# Nanobody design against bacterial excinuclease ABC subunit A

Target, excinuclease ABC subunit A (possibly a single domain): MTLLTYVVTIPMIESFKCADTEALHEGKRIARFVNIERVALRKLRQLEIAVRLEDLRIPPQNRLELLKGRRRGQYSIRINDQWRLCFVWKDGAAFDIEIVDYHS

Starting nanobody, numbered sequentially along the chain: QVQLVESGGGLVQAGGSLRLSCAASGSTSNIRFMGWYRQAPGKQRELVATIFKDGNIHYADSVKGRFTISRDNAKNTVYLQMNSLKPEDTAVYYCRHGERLGGGFYPYWGQGTQVTVSS

This is the structural model for those sequences.
């Protein structure tokens, strides 16, 4: 059975850069993310529902930031003092999504 | 095919209330979230409120405390209760579903319902 889906062809989340991040989003328990699991999932949901980058500035605690240096061209939103959710924002969708350890 | 039909829009005085409904027809087993977005003339469409399959809810700051999203899974329907309406809430309100299809996550939009708040 084929469903007719005519409204939008661009996916809301295009890709994950990190297999662990993708698995967490799919509902699997990931050992290195266990202490951030609830917040990380909340931030991933925010990426799914956004239709413009400004949607991600709310709440202010996201601290939406355009990154520099090695991650030039990526944005991040904050999970806590150690962890960030990094992604490319293009055409109303998030790409190359990765939970990144920023401690050190 | 999933079709989304919004209803409940109209003209209301500032301070008033409206309740929007969005009924989904067709196969709905792949829905991850249901939600409401709005577009005022000359502006980009913006997030208003969403509710995920697991019950997690998100509101835009501009509506928090005034709007309440809810759903009735038996009817495949999502509601937006809009209280304390302001002229700046005037917009076309769109229902949106996010669905998992194959390896991707895809949005579906309704046709919209006009909400006009007079001062």
């Amino acid at each position: 059975m084929t469903l007719l889906t005519y409204v939008v062809t661009i996916p809301m989340i295009e890709s994950f850069k990190c297999a662990d991040t993708e698995a967490l989003h799919e509902g699997k328990r990931i050992a290195r993310f266990v202490n951030i699991e609830r917040v990380a999932l909340r931030k991933l949901r925010q990426l799914e529902i956004a239709v413009r980058l400004e949607d991600l500035r709310i709440p202010p605690q996201n601290r939406l930031e355009l990154l520099k240096g090695r991650r030039r061209g990526q944005y991040s939103i904050r999970i806590n003092d150690q962890w960030r959710l990094c992604f490319v924002w293009k055409d109303g969708a998030a790409f190359d999504i990765e939970i990144v350890d920023y401690h050190s | 095919q999933v079709q989304l039909v919004e209803s409940g829009g109209g003209l209301v005085q500032a301070g008033g209330s409206l309740r929007l409904s969005c009924a989904a027809s067709g196969s709905t087993s792949n829905i991850r979230f249901m939600g409401w977005y709005r577009q005022a003339p000359g502006k980009q469409r913006e997030l208003v409120a969403t509710i995920f399959k697991d019950g997690n809810i998100h509101y835009a700051d501009s509506v928090k405390g005034r709007f309440t999203i809810s759903r009735d899974n038996a009817k495949n329907t999502v509601y937006l209760q809009m209280n304390s309406l302001k002229p700046e809430d005037t917009a076309v309100y769109y229902c949106r579903h996010g669905e998992r299809l194959g390896g991707g996550f895809y949005p579906y939009w309704g046709q919209g319902t006009q909400v006009t708040v007079s001062s």

All structures and binding effects described here were computed, not measured.

## Step 1: H58F/P107D

H58F/P107D ranked better than the starting design and was carried forward. In CDR2, H58 had rested against the target's helical residues Q46 and I49, and F58 extended that contact to R42 and R45. A phenyl ring may suit the nonpolar stretches of these side chains. In CDR3, D107 gave up the proline's contact with target M12, and the nanobody settled differently, losing other contacts to M12. The ring's wider reach is a plausible source of the gain, though neither mutation was tested alone.

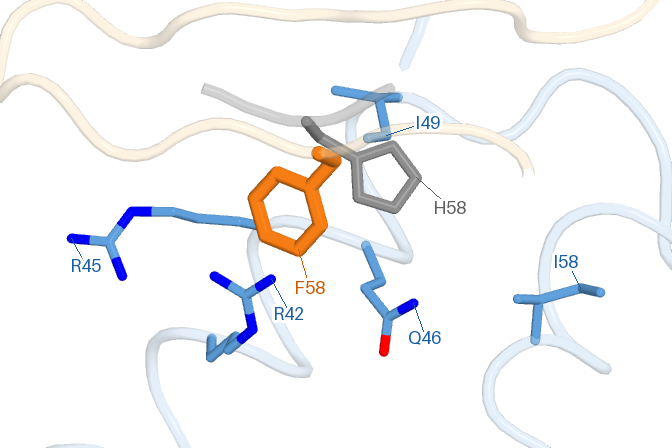
H58F near target R42, R45, Q46 and I49, with the old side chain gray, the new one orange and target residues blue. Each close-up shows one of several predicted models, with close polar atoms joined by dashes; a bond that most other predictions lack is treated as absent in the text.

## Step 2: F58N/F105Y

F58N/F105Y was predicted to bind worse than the best design so far and was dropped. The small, polar N58 kept only target I49, and the salt bridge from binder D54 to target R45 disappeared. In CDR3, Y105 added a hydrogen bond to target H25 and reached M12 and F16. The losses in CDR2 probably outweighed these gains.

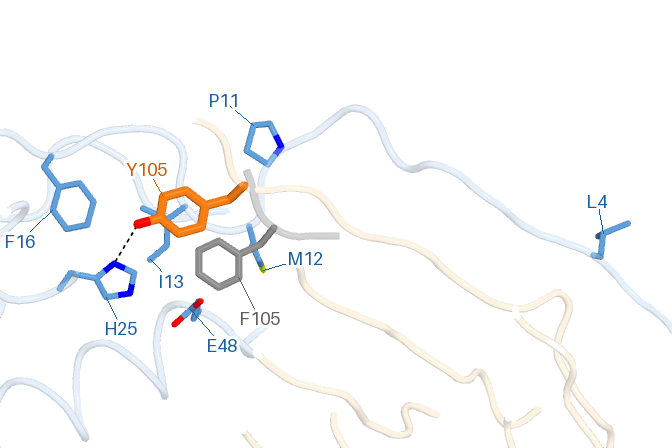
F105Y among target M12, F16 and H25.

## Step 3: G103L/F105L

With G103L/F105L, the ranking hardly moved, and neither mutation was kept. CDR3 position 103 had no lasting hold on the target as glycine or leucine. L105 left target H25 for M12, I13 and E48, apparently trading one patch for another of similar value.

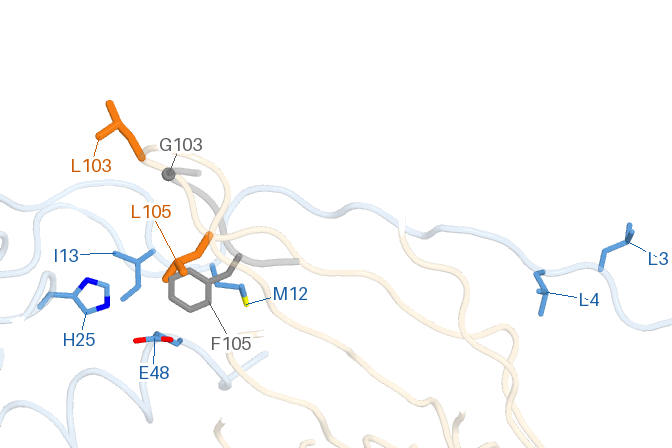
G103L and F105L with target M12, I13, H25 and E48.

## Step 4: R32L/G104L

R32L/G104L ranked worse and was set aside. In CDR1, R32 had formed a hydrogen bond to target H25 and a salt bridge to E48, whereas leucine only grazed E48. L104 in CDR3 found target I13, but binder F58 lost R42 and R45. The arginine's polar contacts seem to have been worth having, despite the like charge of target R45 nearby.

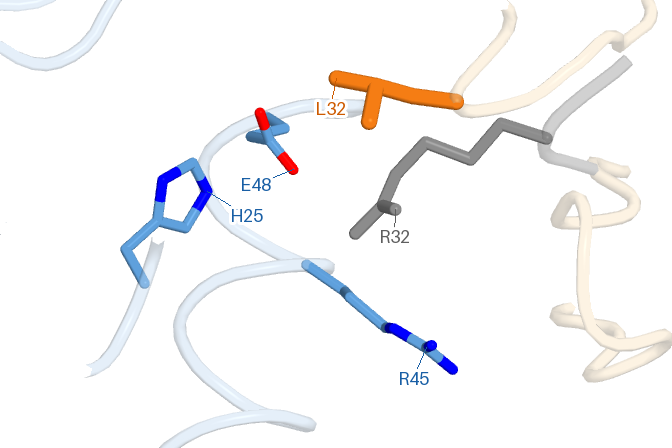
R32L beside target H25, R45 and E48.

## Step 5: R96K/R100M

Predicted binding was worse for R96K/R100M, so both CDR3 arginines stayed. R96 had donated a hydrogen bond to the backbone of target I49, while lysine only brushed that area. Methionine could not replace the salt bridge from R100 to target E26. The pair does not reveal whether either loss caused the decline.

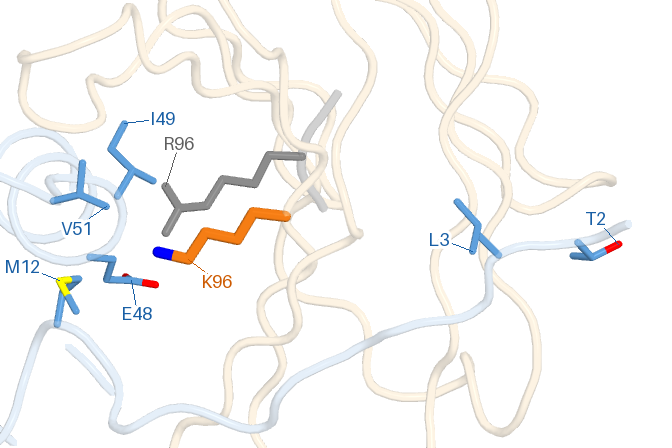
R96K near target M12, E48, I49 and V51.

## Step 6: F58Y/F105Y

F58Y/F105Y ranked level with the best design so far and was not adopted. Y58 preserved the ring's contacts and added hydrogen bonds to target R45 and the backbone of R42. Y105 formed hydrogen bonds to target H25 and E26, and the binding geometry changed. The new bonds brought no net benefit, perhaps because buried hydroxyls must first give up their bonds to water.

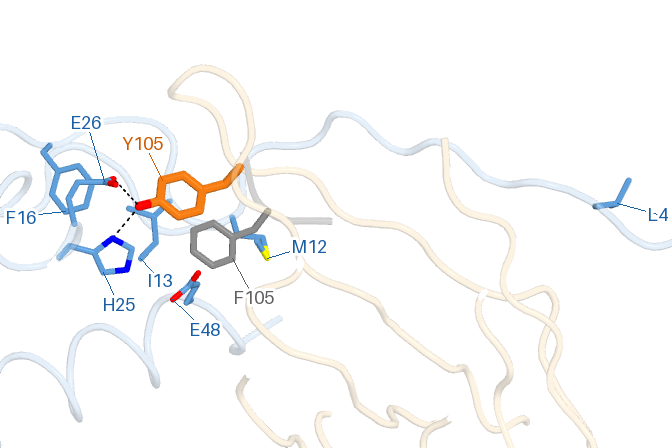
F105Y near target H25 and E26.

## Step 7: T50L/D107S

T50L/D107S ranked far worse and was discarded. In CDR2, L50 touched target I49 as threonine had, while S107 gained contact with target M12 and a backbone hydrogen bond to I10. However, the nanobody repositioned, breaking the salt bridge from framework E46 to target R52 and parting F58 from target R42. The bulkier leucine may have fitted poorly, but its effect cannot be separated from the serine's.

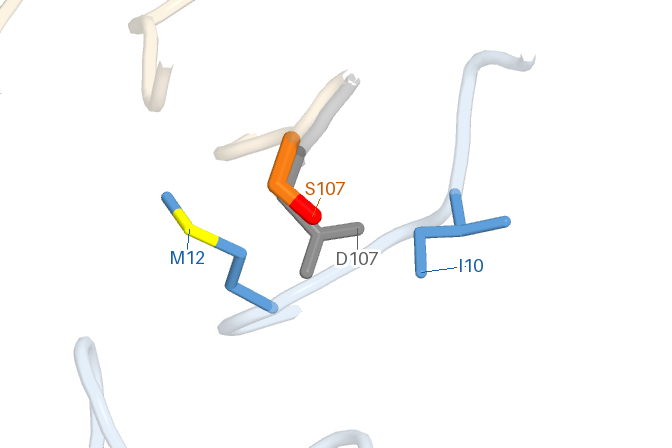
D107S by target I10 and M12, with the old binder laid onto the new pose.

## Step 8: D54V/F105M

D54V/F105M was predicted to bind far worse and was abandoned. The variant could not be placed reliably on the target, so its contacts are unknown. Valine removed the CDR2 charge that had paired with target R45, and methionine replaced the ring against H25. Since leucine had been tolerated at 105, the lost aspartate is the stronger suspect.

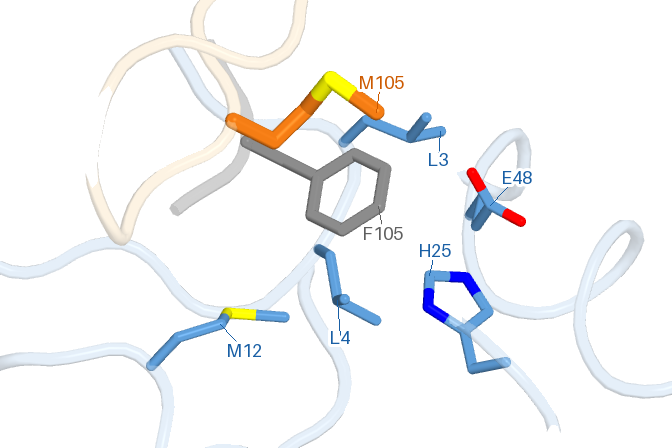
F105M near target M12, H25 and E48, with the variant laid onto the earlier design's pose.

## Step 9: N56D/F105Y

N56D/F105Y ranked better and became the best design so far. In CDR2, N56 had simply leaned on target R45, whereas D56 formed salt bridges with R42 and R45. Y105 hydrogen-bonded to target H25, lay against M12, I13 and E48, and paired its backbone with M12. F105Y had brought no overall gain with its earlier partners, so the benefit may have come from the acid meeting the arginines, or from the combination.

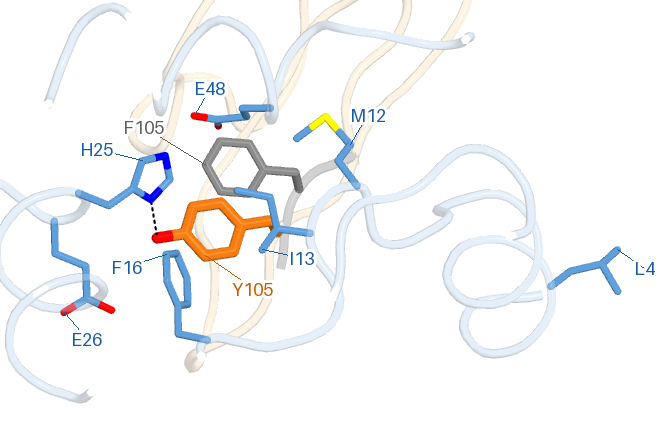
F105Y among target M12, I13, H25 and E48.

## Step 10: I57V/R96T

I57V/R96T was predicted to bind better, and both mutations were retained. V57 in CDR2 kept the same backbone hydrogen bond to target R42. T96 gave up the arginine's contacts with target M12 and I49 and made no stable replacements. Elsewhere, binder R32 gained a salt bridge to target E26, and Y105 gained contact with E26 and a backbone bond to I13. The mutated residues' own contacts do not explain the improvement, though smaller side chains may have let the loops settle.

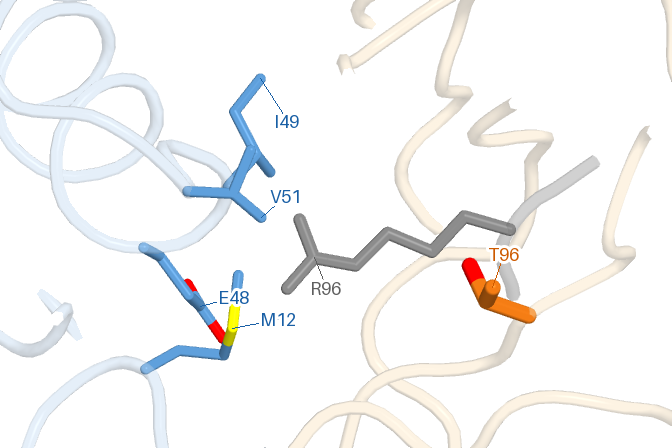
R96T near target M12, E48, I49 and V51.

## Step 11: V57L/R100G

V57L/R100G left the ranking essentially unchanged and was not kept. L57 maintained the bond to target R42, as expected for a contact made through the backbone. Glycine removed R100's salt bridges to target E22 and E26, and the R32 bridge to E26 and the Y105 bond to H25 also lapsed. R100's charge pairs therefore appear less important than they looked.

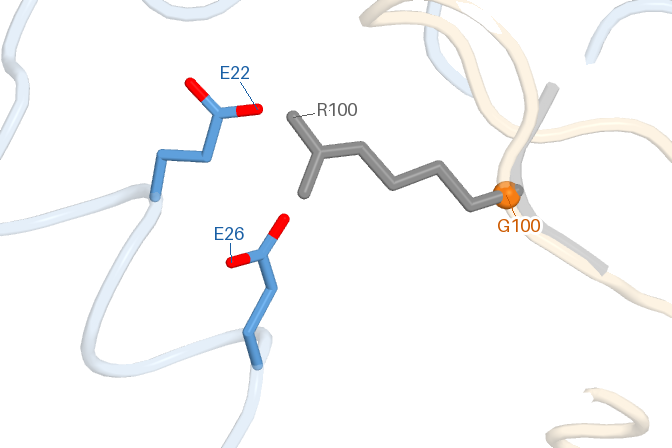
R100G opposite target E22 and E26.

## Step 12: D54Y/Y105W

D54Y/Y105W ranked far worse, and the design stayed as it was. No dependable binding arrangement emerged. Tyrosine removed the acid facing target R45, while tryptophan put a larger ring, without a hydroxyl, where Y105 had bonded to H25 and E26. Either could have been responsible, although this decline shared the loss of D54 with step 8.

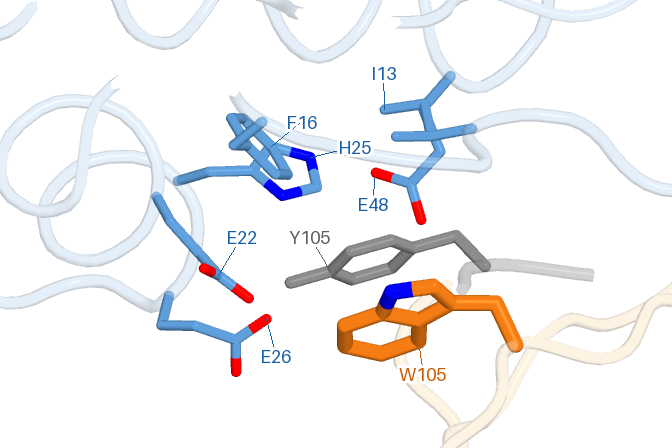
Y105W near target I13, F16, H25 and E26, with the variant laid onto the earlier design's pose.

## Step 13: R32H/R100N

R32H/R100N was predicted to bind worse and went no further. R32 had linked target H25, E26 and E48, but the shorter histidine managed only a hydrogen bond to E48. N100 made marginal contact with target E26. Because R100 had been removed without net cost in step 11, the loss of R32's reach and charge is the likelier cause.

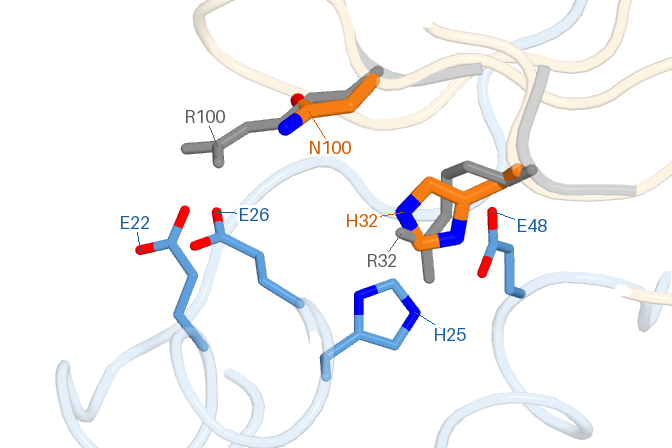
R32H and R100N with target E22, H25, E26 and E48.

## Step 14: F58R/D107Q

F58R/D107Q ranked far worse and was left behind. Its position on the target was too uncertain to assign contacts. Arginine replaced the ring beside target R42 and R45 with a like charge, making repulsion a reasonable inference. Glutamine may also have disturbed position 107, where aspartate by now touched target M12 and paired its backbone with I10.

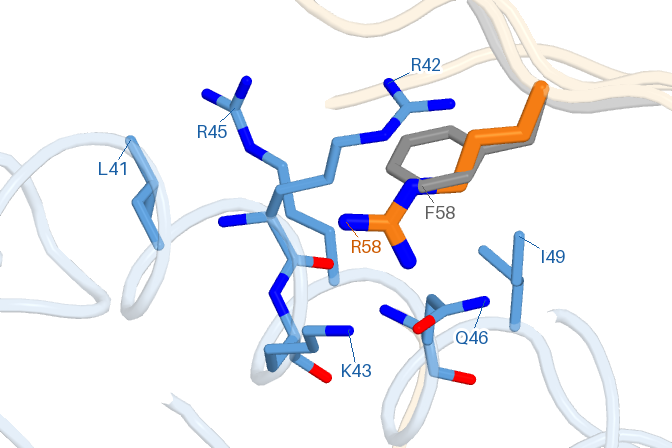
F58R near target R42, R45, Q46 and I49, with the variant laid onto the earlier design's pose.

## Step 15: R32N/F33Y

For R32N/F33Y, predicted binding was far worse, and neither mutation was retained. Of the arginine's network, N32 kept only a hydrogen bond to target E48. Y33 in CDR1 lay against target E48 and I49 just as phenylalanine had. In CDR3, R100 lost its salt bridges and Y105 its backbone bond to target M12. The result again points to R32, though a cost from the new hydroxyl cannot be excluded.

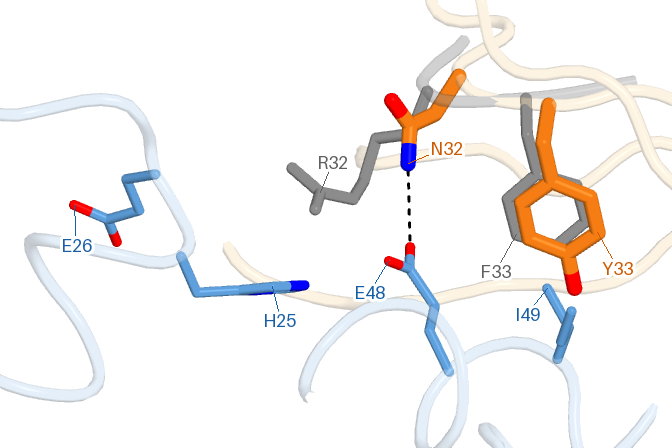
R32N and F33Y with target H25, E26, E48 and I49.

## Step 16: D56E/G103R

D56E/G103R ranked about the same and was passed over. The longer E56 preserved the salt bridges to target R42 and R45. Where G103 had skimmed target E14, arginine reached E22 and formed a salt bridge. As with R100, pairing with E22 seemed to add little.

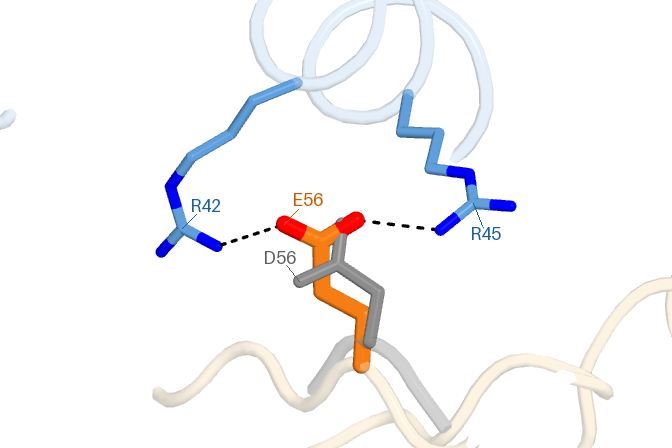
D56E facing target R42 and R45.

## Step 17: D56S/Y108I

D56S/Y108I was predicted to bind far worse and was not pursued. This variant had no trustworthy placement on the target. Serine removed the charge facing target R42 and R45, and isoleucine replaced the CDR3 ring that had rested on Y6 and T9. Losing that ring, shortening residue 56, or both could account for the result.

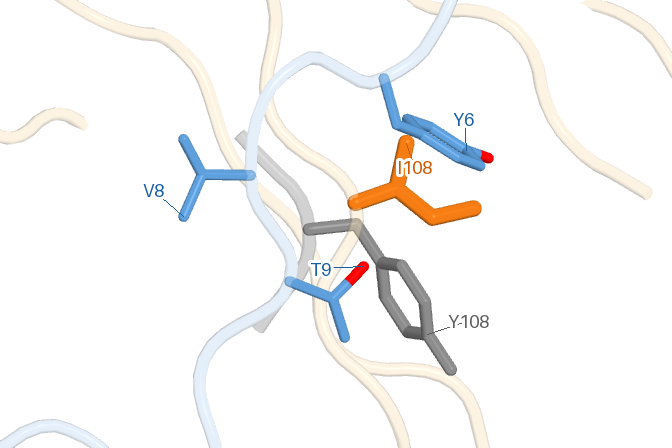
Y108I near target Y6, V8 and T9, with the variant laid onto the earlier design's pose.

## Step 18: D56Q/D107V

D56Q/D107V made no appreciable difference to the ranking and was not adopted. Q56 exchanged the salt bridges for a hydrogen bond to target R45, and binder V57 lost its bond to R42. V107 kept the contact with target M12 and the backbone bond to I10. Neither aspartate's charge appears essential, which casts more suspicion on Y108I in step 17.

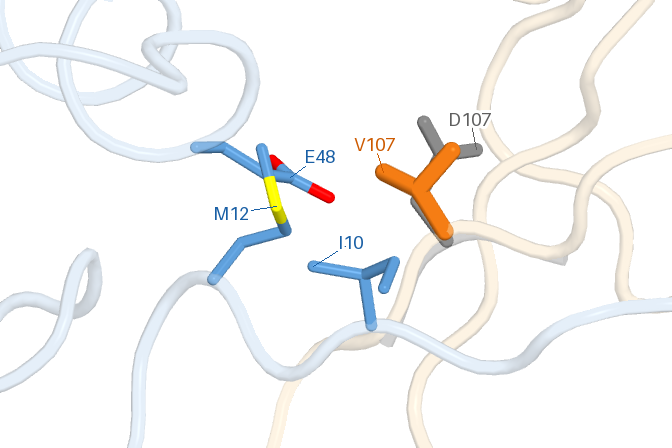
D107V beside target I10, M12 and E48.

## The resulting design and what the target favors

The best design overall came from step 10 and carried N56D/I57V/H58F/R96T/F105Y/P107D. It ranked far better than the start, and its interface was predicted with confidence.

Final nanobody: QVQLVESGGGLVQAGGSLRLSCAASGSTSNIRFMGWYRQAPGKQRELVATIFKDGDVFYADSVKGRFTISRDNAKNTVYLQMNSLKPEDTAVYYCTHGERLGGGYYDYWGQGTQVTVSS

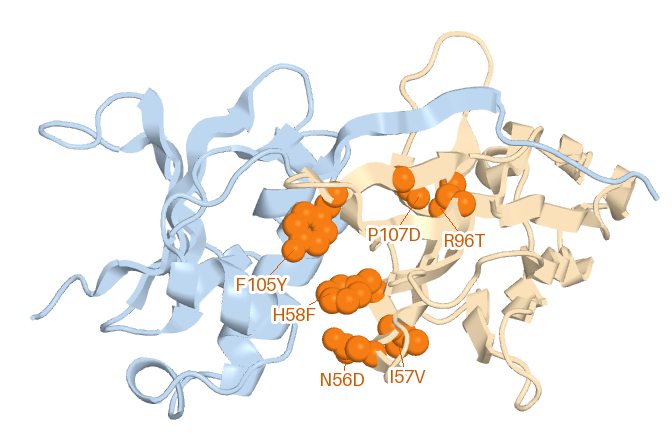
The whole final complex, with the target pale blue, the binder pale orange and side chains that differ from the start as orange spheres.

Every step changed a pair of residues, so preferences at single positions remain inferences. Against the target helix bearing R42, R45, Q46 and I49, the predictions favor an aromatic ring at binder 58, either phenylalanine or tyrosine, and aspartate at 54. Position 56 accepted aspartate, glutamate or glutamine, all able to bond to target R45. Binder F33, Y37, L47 and F52 completed the cover over target I49.

Across target H25, E26 and E48, the predictions favor arginine at binder 32, since every variant that replaced it ranked worse. Tyrosine at 105 served in the best design, linking H25 and E26 to the target's strand. Binder 105, 107 and 109 made backbone hydrogen bonds along that strand, from V7 to I13. Position 107 accepted aspartate or valine, and the ring of Y108 is probably worth preserving. Threonine sufficed at 96, while extra salt bridges from 100 or 103 showed no clear benefit.

The predictions argue against removing R32 or D54 and against a small polar or positively charged residue at 58. Leucine at 50, tryptophan at 105 and isoleucine at 108 also warrant caution, as each appeared only in a variant that ranked far worse.